The target is a DUF86 domain-containing protein from Actinomycetes.

Target sequence: MTSADLLAGLVRALDHLAELTALGRERFDADVLVRLAVERLWITAGNYAGAYRVAAGVEAGTEPWSELYGYRNVLAHMLPEEISDDRVWFETVERAQRLRDELPDYP

Starting nanobody: QVQLVESGGGLVQAGDSLRLSCAASGLTPSIRALGWFRQAPGREREFVASILWSGKARYGTDSVKGRFAISRDNAKNTMYLQMNSLKPEDTAVYYCAAGRRKNLEKGVDYWGQGTQVTVSS

Computed backbone of the complex, before any changes:
């Protein structure tokens, strides 16, 4: 995959996260499938961010790639009982579209 | 295909307010910014405002800053320009714009057809 393809995949994952939070907090609280989708999409976004960093030759530790991959690691390794739904909601609402804006422009 | 359709233009008096709408369809992940430009007769098209997906906004001149407000409604895929305290010098065709760059002033990739705003004394 090209770096442009990886960037498109990352943006798509972030856009889906925003779509899920647009369903509202009550839906998020009531529907475990929505919560699982949000968690999976963050892992997907982090996977794309990690792949992009390598493909584009970006130095390790560079933001926003480090933050995206780090959050992927946190979610991928936590037991369900360890995941705070309130914190996942807050992070998604505050960060998904802001991180979208921090990504580089397409070539 | 990306399509941008403006609405809400018209004839108003100085001091009035007007809200422009831009219905956007076909947006791809490559589109990074939406915005408004305007063109008065005999003048070059000028940047008015832009907005990123986060809601972060940029404004062109000091004369529009504080009077105009750009916003997005994610659920409707619609962008707005609230124009307050309108002046005759705001008379122009207003264009919705979309770009693959976060800074629309560096390049616009898609234009709407435009909507006329006329501010009489």
């Amino acid at each position: 995959m090209t770096s442009a393809d990886l960037l498109a995949g990352l943006v798509r994952a972030l856009d889906h996260l925003a779509e899920l939070t647009a369903l509202g907090r009550e839906r998020f609280d009531a529907d475990v499938l929505v919560r699982l989708a949000v968690e999976r999409l963050w892992i997907t976004a982090g996977n794309y961010a990690g792949a992009y960093r390598v493909a584009a030759g970006v130095e390790a530790g560079t933001e926003p790639w480090s933050e995206l991959y780090g959050y992927r690691n946190v979610l991928a390794h936590m037991l369900p009982e360890e995941i705070s739904d309130d914190r996942v909601w807050f992070e998604t609402v505050e960060r998904a579209q802001r991180l979208r804006d921090e990504l580089p422009d397409y070539p | 295909q990306v399509q941008l359709v403006e609405s809400g233009g018209g004839l108003v008096q100085a001091g009035d307010s007007l809200r422009l709408s831009c219905a956007a369809s076909g947006l791809t992940p490559s589109i990074r910014a939406l915005g408004w430009f305007r063109q008065a007769p005999g003048r070059e098209r000028e940047f008015v405002a832009s907005i990123l997906w986060s809601g972060k906004a940029r404004y062109g001149t000091d004369s529009v800053k504080g009077r105009f407000a750009i916003s997005r409604d994610n659920a409707k895929n619609t962008m707005y320009l609230q124009m307050n305290s309108l002046k005759p010098e705001d008379t122009a065709v207003y264009y919705c714009a979309a770009g693959r760059r976060k800074n629309l002033e560096k390049g616009v990739d898609y234009w709407g057809q435009g909507t006329q705003v006329t501010v009489s004394s």

All structures and binding effects here are predictions rather than measurements, and they may be mistaken.

The first step, L52->Q + S54->L in CDR2, comes out far behind the starting design in the prediction. In that parent, binder L52 rests against target D101, while binder S54 hydrogen-bonds to D101 through backbone and side chain and touches target R98. Leucine has no hydroxyl to offer the aspartate, which may contribute, but the mutant cannot be placed reliably on the target. The parent stays.

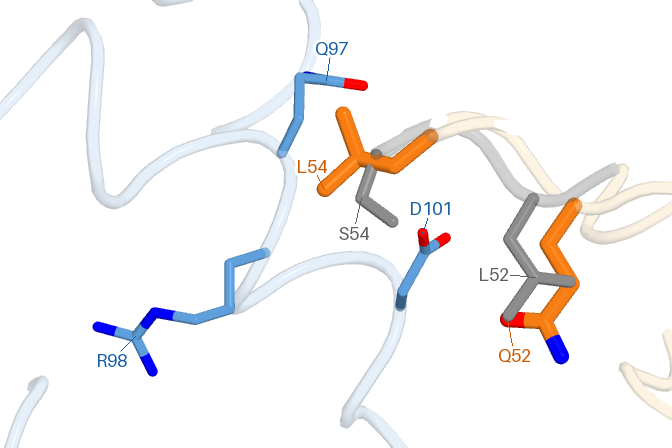
L52->Q + S54->L near target Q97, R98 and D101, with old side chains gray, new ones orange and target residues blue. Here and below, any dashes link polar atoms that lie close in one sampled model; the discussion ignores those that don't recur across predictions.

R32->S + K102->Q, in CDR1 and CDR3, also lands far behind. Binder R32 hydrogen-bonds to the target backbone at R100, L103 and P104, and binder K102 does so at D101 and L103. A target helix ends here, and the exposed carbonyls of a helix end generally welcome positive groups. Shorter, neutral side chains probably serve them poorly.

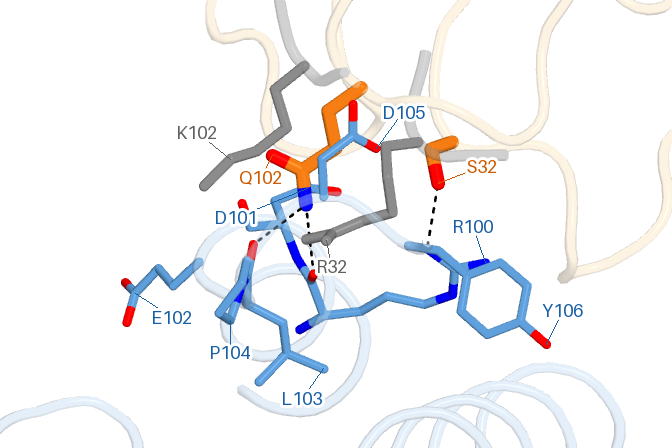
R32->S + K102->Q beside the target stretch from R100 to Y106.

With I31->Y + L52->R, in CDR1 and CDR2, the design falls behind the parent. Binder I31 bonds to target R100 through its backbone, which tyrosine could do in principle. Arginine at 52 looks like a natural partner for target D101, yet no trustworthy complex emerges. Either larger side chain may be hard to accommodate.

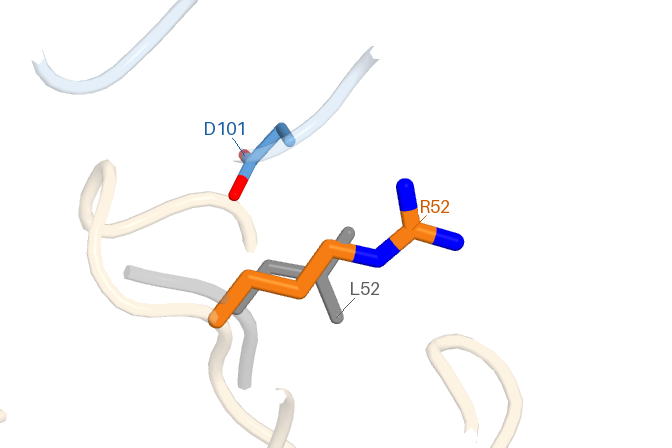
L52->R next to target D101.

S30->I + L52->R likewise comes out behind in the prediction. Binder S30, in CDR1, lies against target Y106, where a branched isoleucine might crowd the ring. The arginine near target D101 is shared with the previous step, making it a suspect, though neither step isolates it.

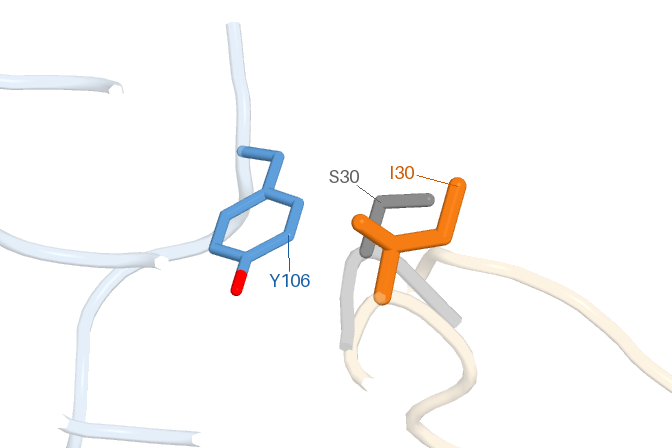
S30->I next to target Y106.

The prediction puts R32->W + S54->Q far behind. Tryptophan could plausibly cover target L103 and Y106 as binder R32 does, but it cannot reproduce arginine's spread of hydrogen bonds to the backbone. Glutamine keeps binder position 54 polar, yet may be too long for serine's place beside target D101.

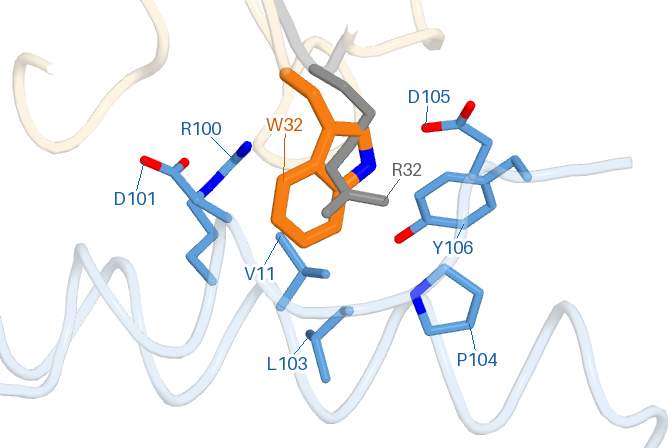
R32->W overlaid on the parent's pose, near target R100, L103, P104 and Y106.

P29->W + S30->F, both in CDR1, finishes far behind the parent. Binder P29 touches target V11 on a helix, and binder S30 touches target Y106. Such surfaces can suit aromatic rings, but adjacent large rings, together with the loss of proline's rigidity, may distort the loop. There is no dependable model of the bound mutant to confirm this.

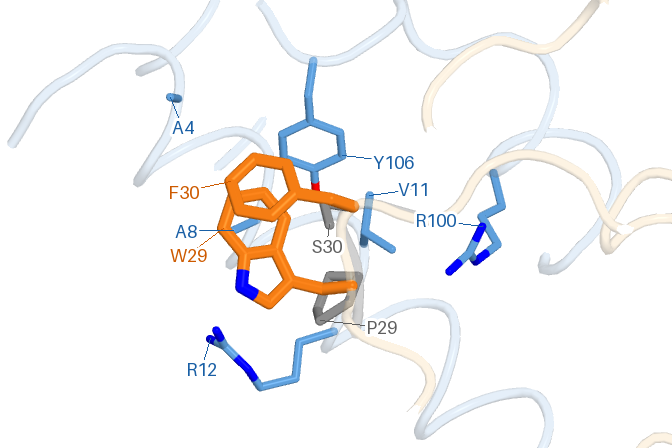
P29->W + S30->F overlaid on the parent's pose, near target A8, V11, R12 and Y106.

In CDR3, R100->Y + K102->G comes out far behind as well. The binder's own R100 only grazes target D105, Y106 and P107, so it has little contact to lose. Glycine at 102 removes the amine that reaches the backbone of target D101 and L103, and may loosen the loop. That seems the likelier cause, in keeping with the earlier loss involving binder K102.

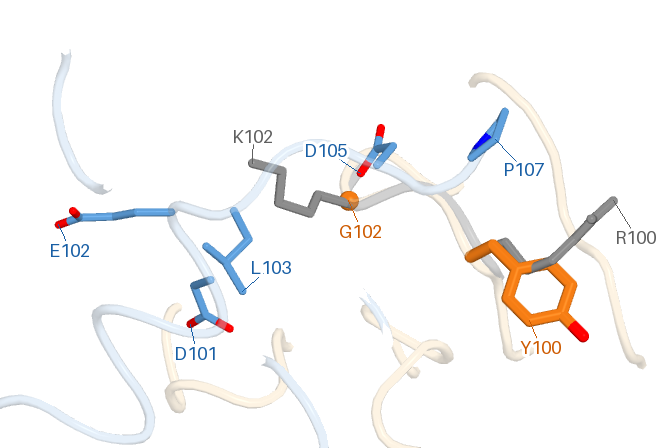
R100->Y + K102->G overlaid on the parent's pose, near target D101, L103, D105 and P107.

S30->A + R101->L ends up behind in the prediction. Alanine removes only a hydroxyl beside target Y106. Binder R101, in CDR3, lies against target D105, so leucine would replace a positive neighbour of that acid with a greasy one, a plausible cost.

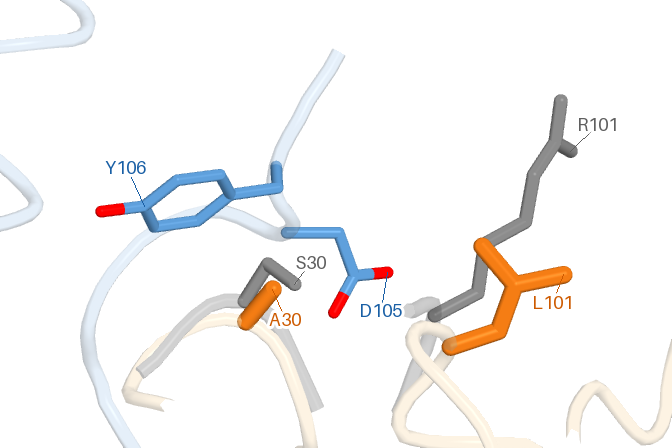
S30->A + R101->L beside target D105 and Y106.

R32->K + R100->N leaves the design behind the parent. Asparagine alters a binder residue at the fringe of the site. Lysine keeps the charge at 32, but its amine probably cannot span the backbone of target R100, L103 and P104 as arginine's broad guanidinium does. The loss is milder than with serine or tryptophan there, although the accompanying mutations differ.

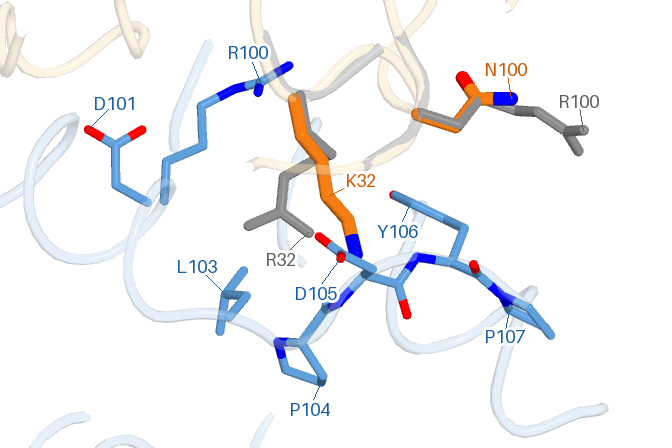
R32->K + R100->N overlaid on the parent's pose, near target R100, L103, P104 and D105.

S30->Y + R32->K also comes out behind, so the starting design remains the parent. Tyrosine might have stacked with target Y106, which binder S30 touches, but no reliable bound arrangement supports that. Another loss with lysine suggests that the target backbone favors arginine's shape as well as its charge.

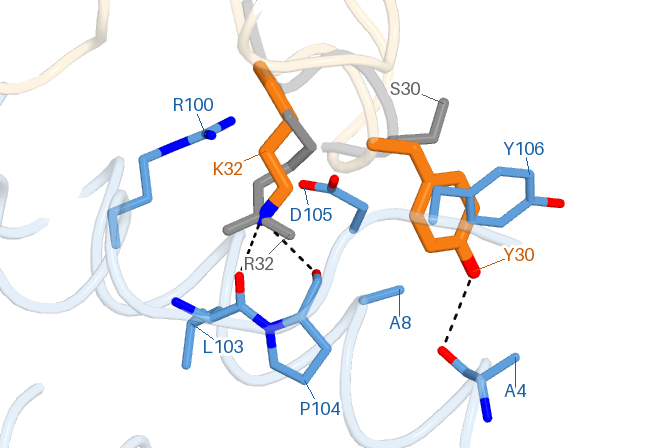
S30->Y + R32->K near target A8, R100, L103, P104 and Y106.

P29->T + S54->Q drops far behind in the prediction. Threonine puts a more polar, less rigid residue where proline meets target V11, and glutamine again lengthens the side chain beside target R98 and D101. Each enlargement of binder S54 so far has accompanied a large loss, which hints at limited room.

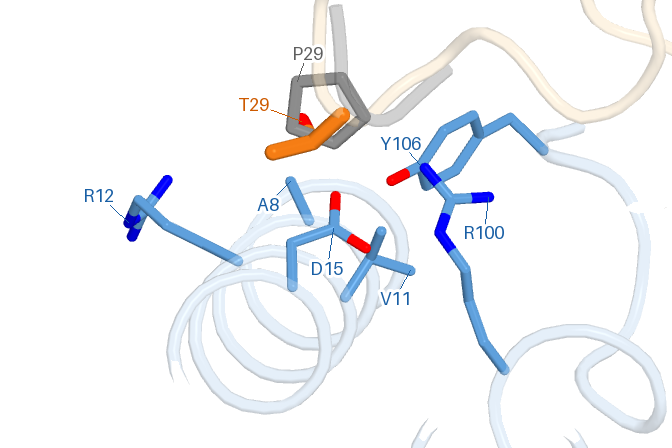
P29->T near target A8, V11, R12 and Y106.

P29->Y + L52->G comes out ahead in the prediction and becomes the parent. Where proline met only target V11, binder Y29 lies across target A8, V11 and R12, and its backbone hydrogen-bonds to target Y106. Meanwhile, binder G52 hardly reaches target D101, and binder S30 loses its contact with target Y106. Wider coverage of the helix by a flat ring is an appealing explanation, but removing leucine may also help CDR2 settle, and the step cannot separate the two.

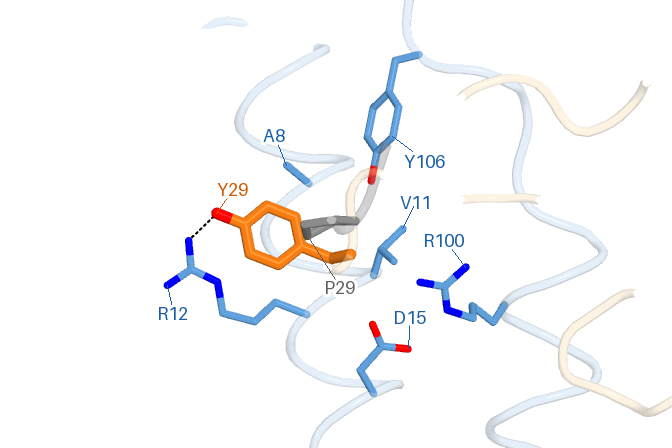
P29->Y with target A8, V11, R12 and Y106.

On this new parent, R32->W + S54->H falls far behind. It removes both the arginine that bonds to the target's helix end and the hydroxyl that bonds to target D101, and the binder no longer docks convincingly. Rings at these positions probably fit poorly, even with binder Y29 and G52 present.

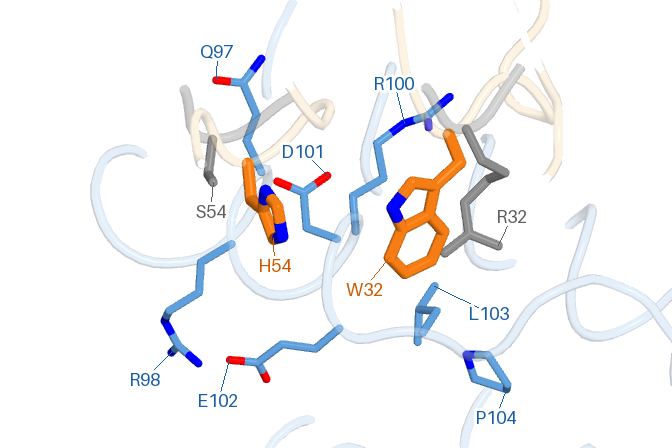
R32->W + S54->H overlaid on the parent's pose, near target R98, R100, D101 and L103.

S54->G + K106->E moves ahead in the prediction, and both mutations are carried forward. Binder G54 keeps the backbone hydrogen bond to target D101 while giving up the side-chain bond and the contact with target R98. The hydroxyl is therefore dispensable here, and earlier losses at 54 more likely reflect bulk. In CDR3, binder K106 had no lasting contact, whereas E106 sits near the similarly negative target D105. The contacts do not explain the gain.

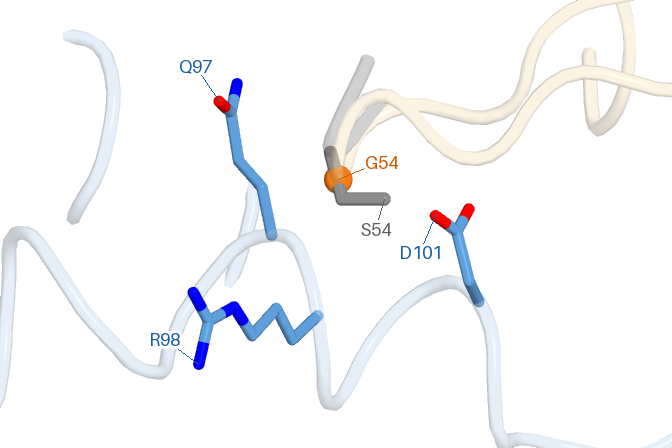
S54->G beside target Q97, R98 and D101.

G55->R + E106->Y comes out far behind that parent and is dropped. Binder position 55, in CDR2, only brushes target D101 before and after, and the new tyrosine finds no stable partner. Elsewhere, binder R32 gains a salt bridge with target D105, while binder K102 loses its bond to the backbone of target D101. That bond may matter more than the new charge pair, or CDR2 may need glycine's flexibility at 55.

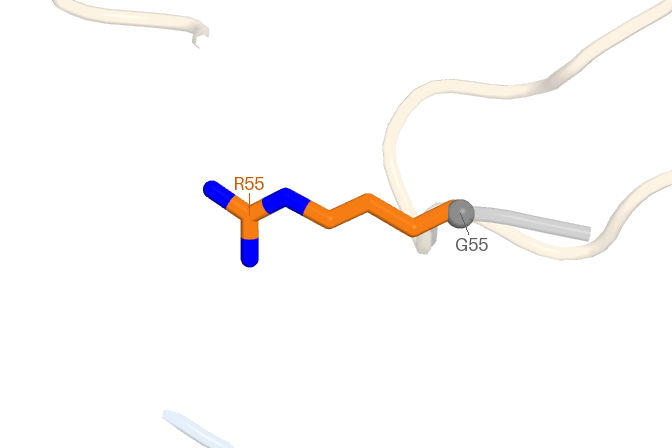
G55->R, with no target residue close enough to be drawn.

The prediction places R58->K + G107->S ahead, making it the parent. Neither binder position, in CDR2 and CDR3 respectively, holds a consistent contact with the target before or after. However, binder K102 now rests against target D105, and binder E106 no longer sits close to that acid. The benefit may be indirect, through a small shift in CDR3.

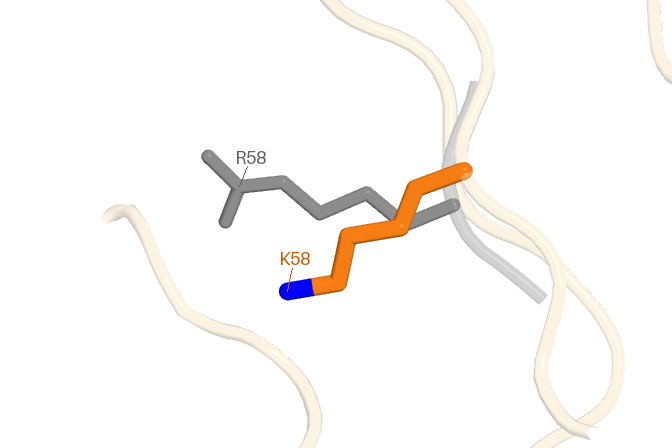
R58->K, with no target residue near enough to show.

W53->H + R101->I comes out far behind, and the parent stands. In the parent, binder W53 in CDR2 lies against target Q97 and R100 and bonds through its backbone to target D101, while binder R101 forms a salt bridge with target D105. Histidine offers less surface and isoleucine cannot pair with an acid, so either mutation could account for the loss.

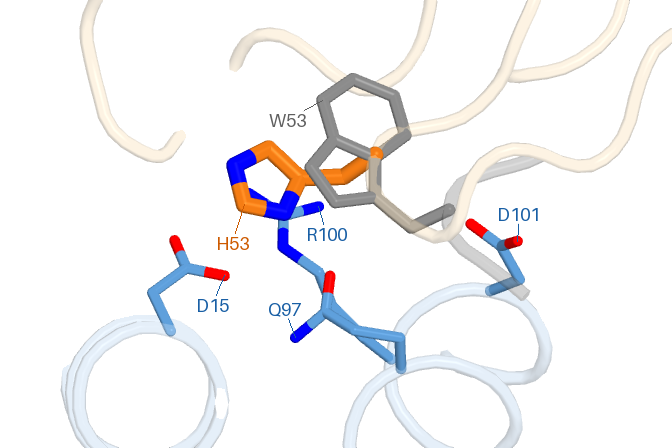
W53->H near target D15, Q97, R100 and D101.

The best design overall carries P29->Y + L52->G + S54->G + R58->K + K106->E + G107->S. It comes out far ahead of the start in the prediction, with a confidently modelled interface.

Final sequence: QVQLVESGGGLVQAGDSLRLSCAASGLTYSIRALGWFRQAPGREREFVASIGWGGKAKYGTDSVKGRFAISRDNAKNTMYLQMNSLKPEDTAVYYCAAGRRKNLEESVDYWGQGTQVTVSS

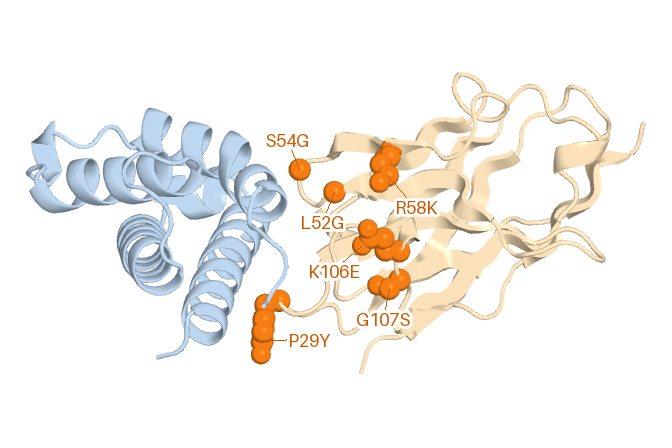
The final complex, with the target pale blue, the binder pale orange and side chains that differ from the start as orange spheres.

The predictions favor a binder that grips the target's helix end and following loop, from Q97 to Y106. That calls for arginine at binder position 32 and lysine at 102 to hydrogen-bond to the target backbone, arginine at 101 to pair with target D105, and tryptophan at 53 to cover target Q97 and R100. The backbones of binder T28 and I31 hold target R100, and binder framework residue N74 bonds to target Q97. Tyrosine at binder position 29 extends the interface over target A8, V11 and R12. Around target D101, small residues are favored, with glycine at binder positions 52, 54 and 55.

The predictions disfavor enlarging those CDR2 positions, even with a complementary charge, and replacing binder R32, W53, R101 or K102. No step that changes binder S30 or I31 comes out ahead either. Because every mutation comes with a partner, these preferences are inferences, and the best supported are to keep arginine at 32 and avoid bulk at 54.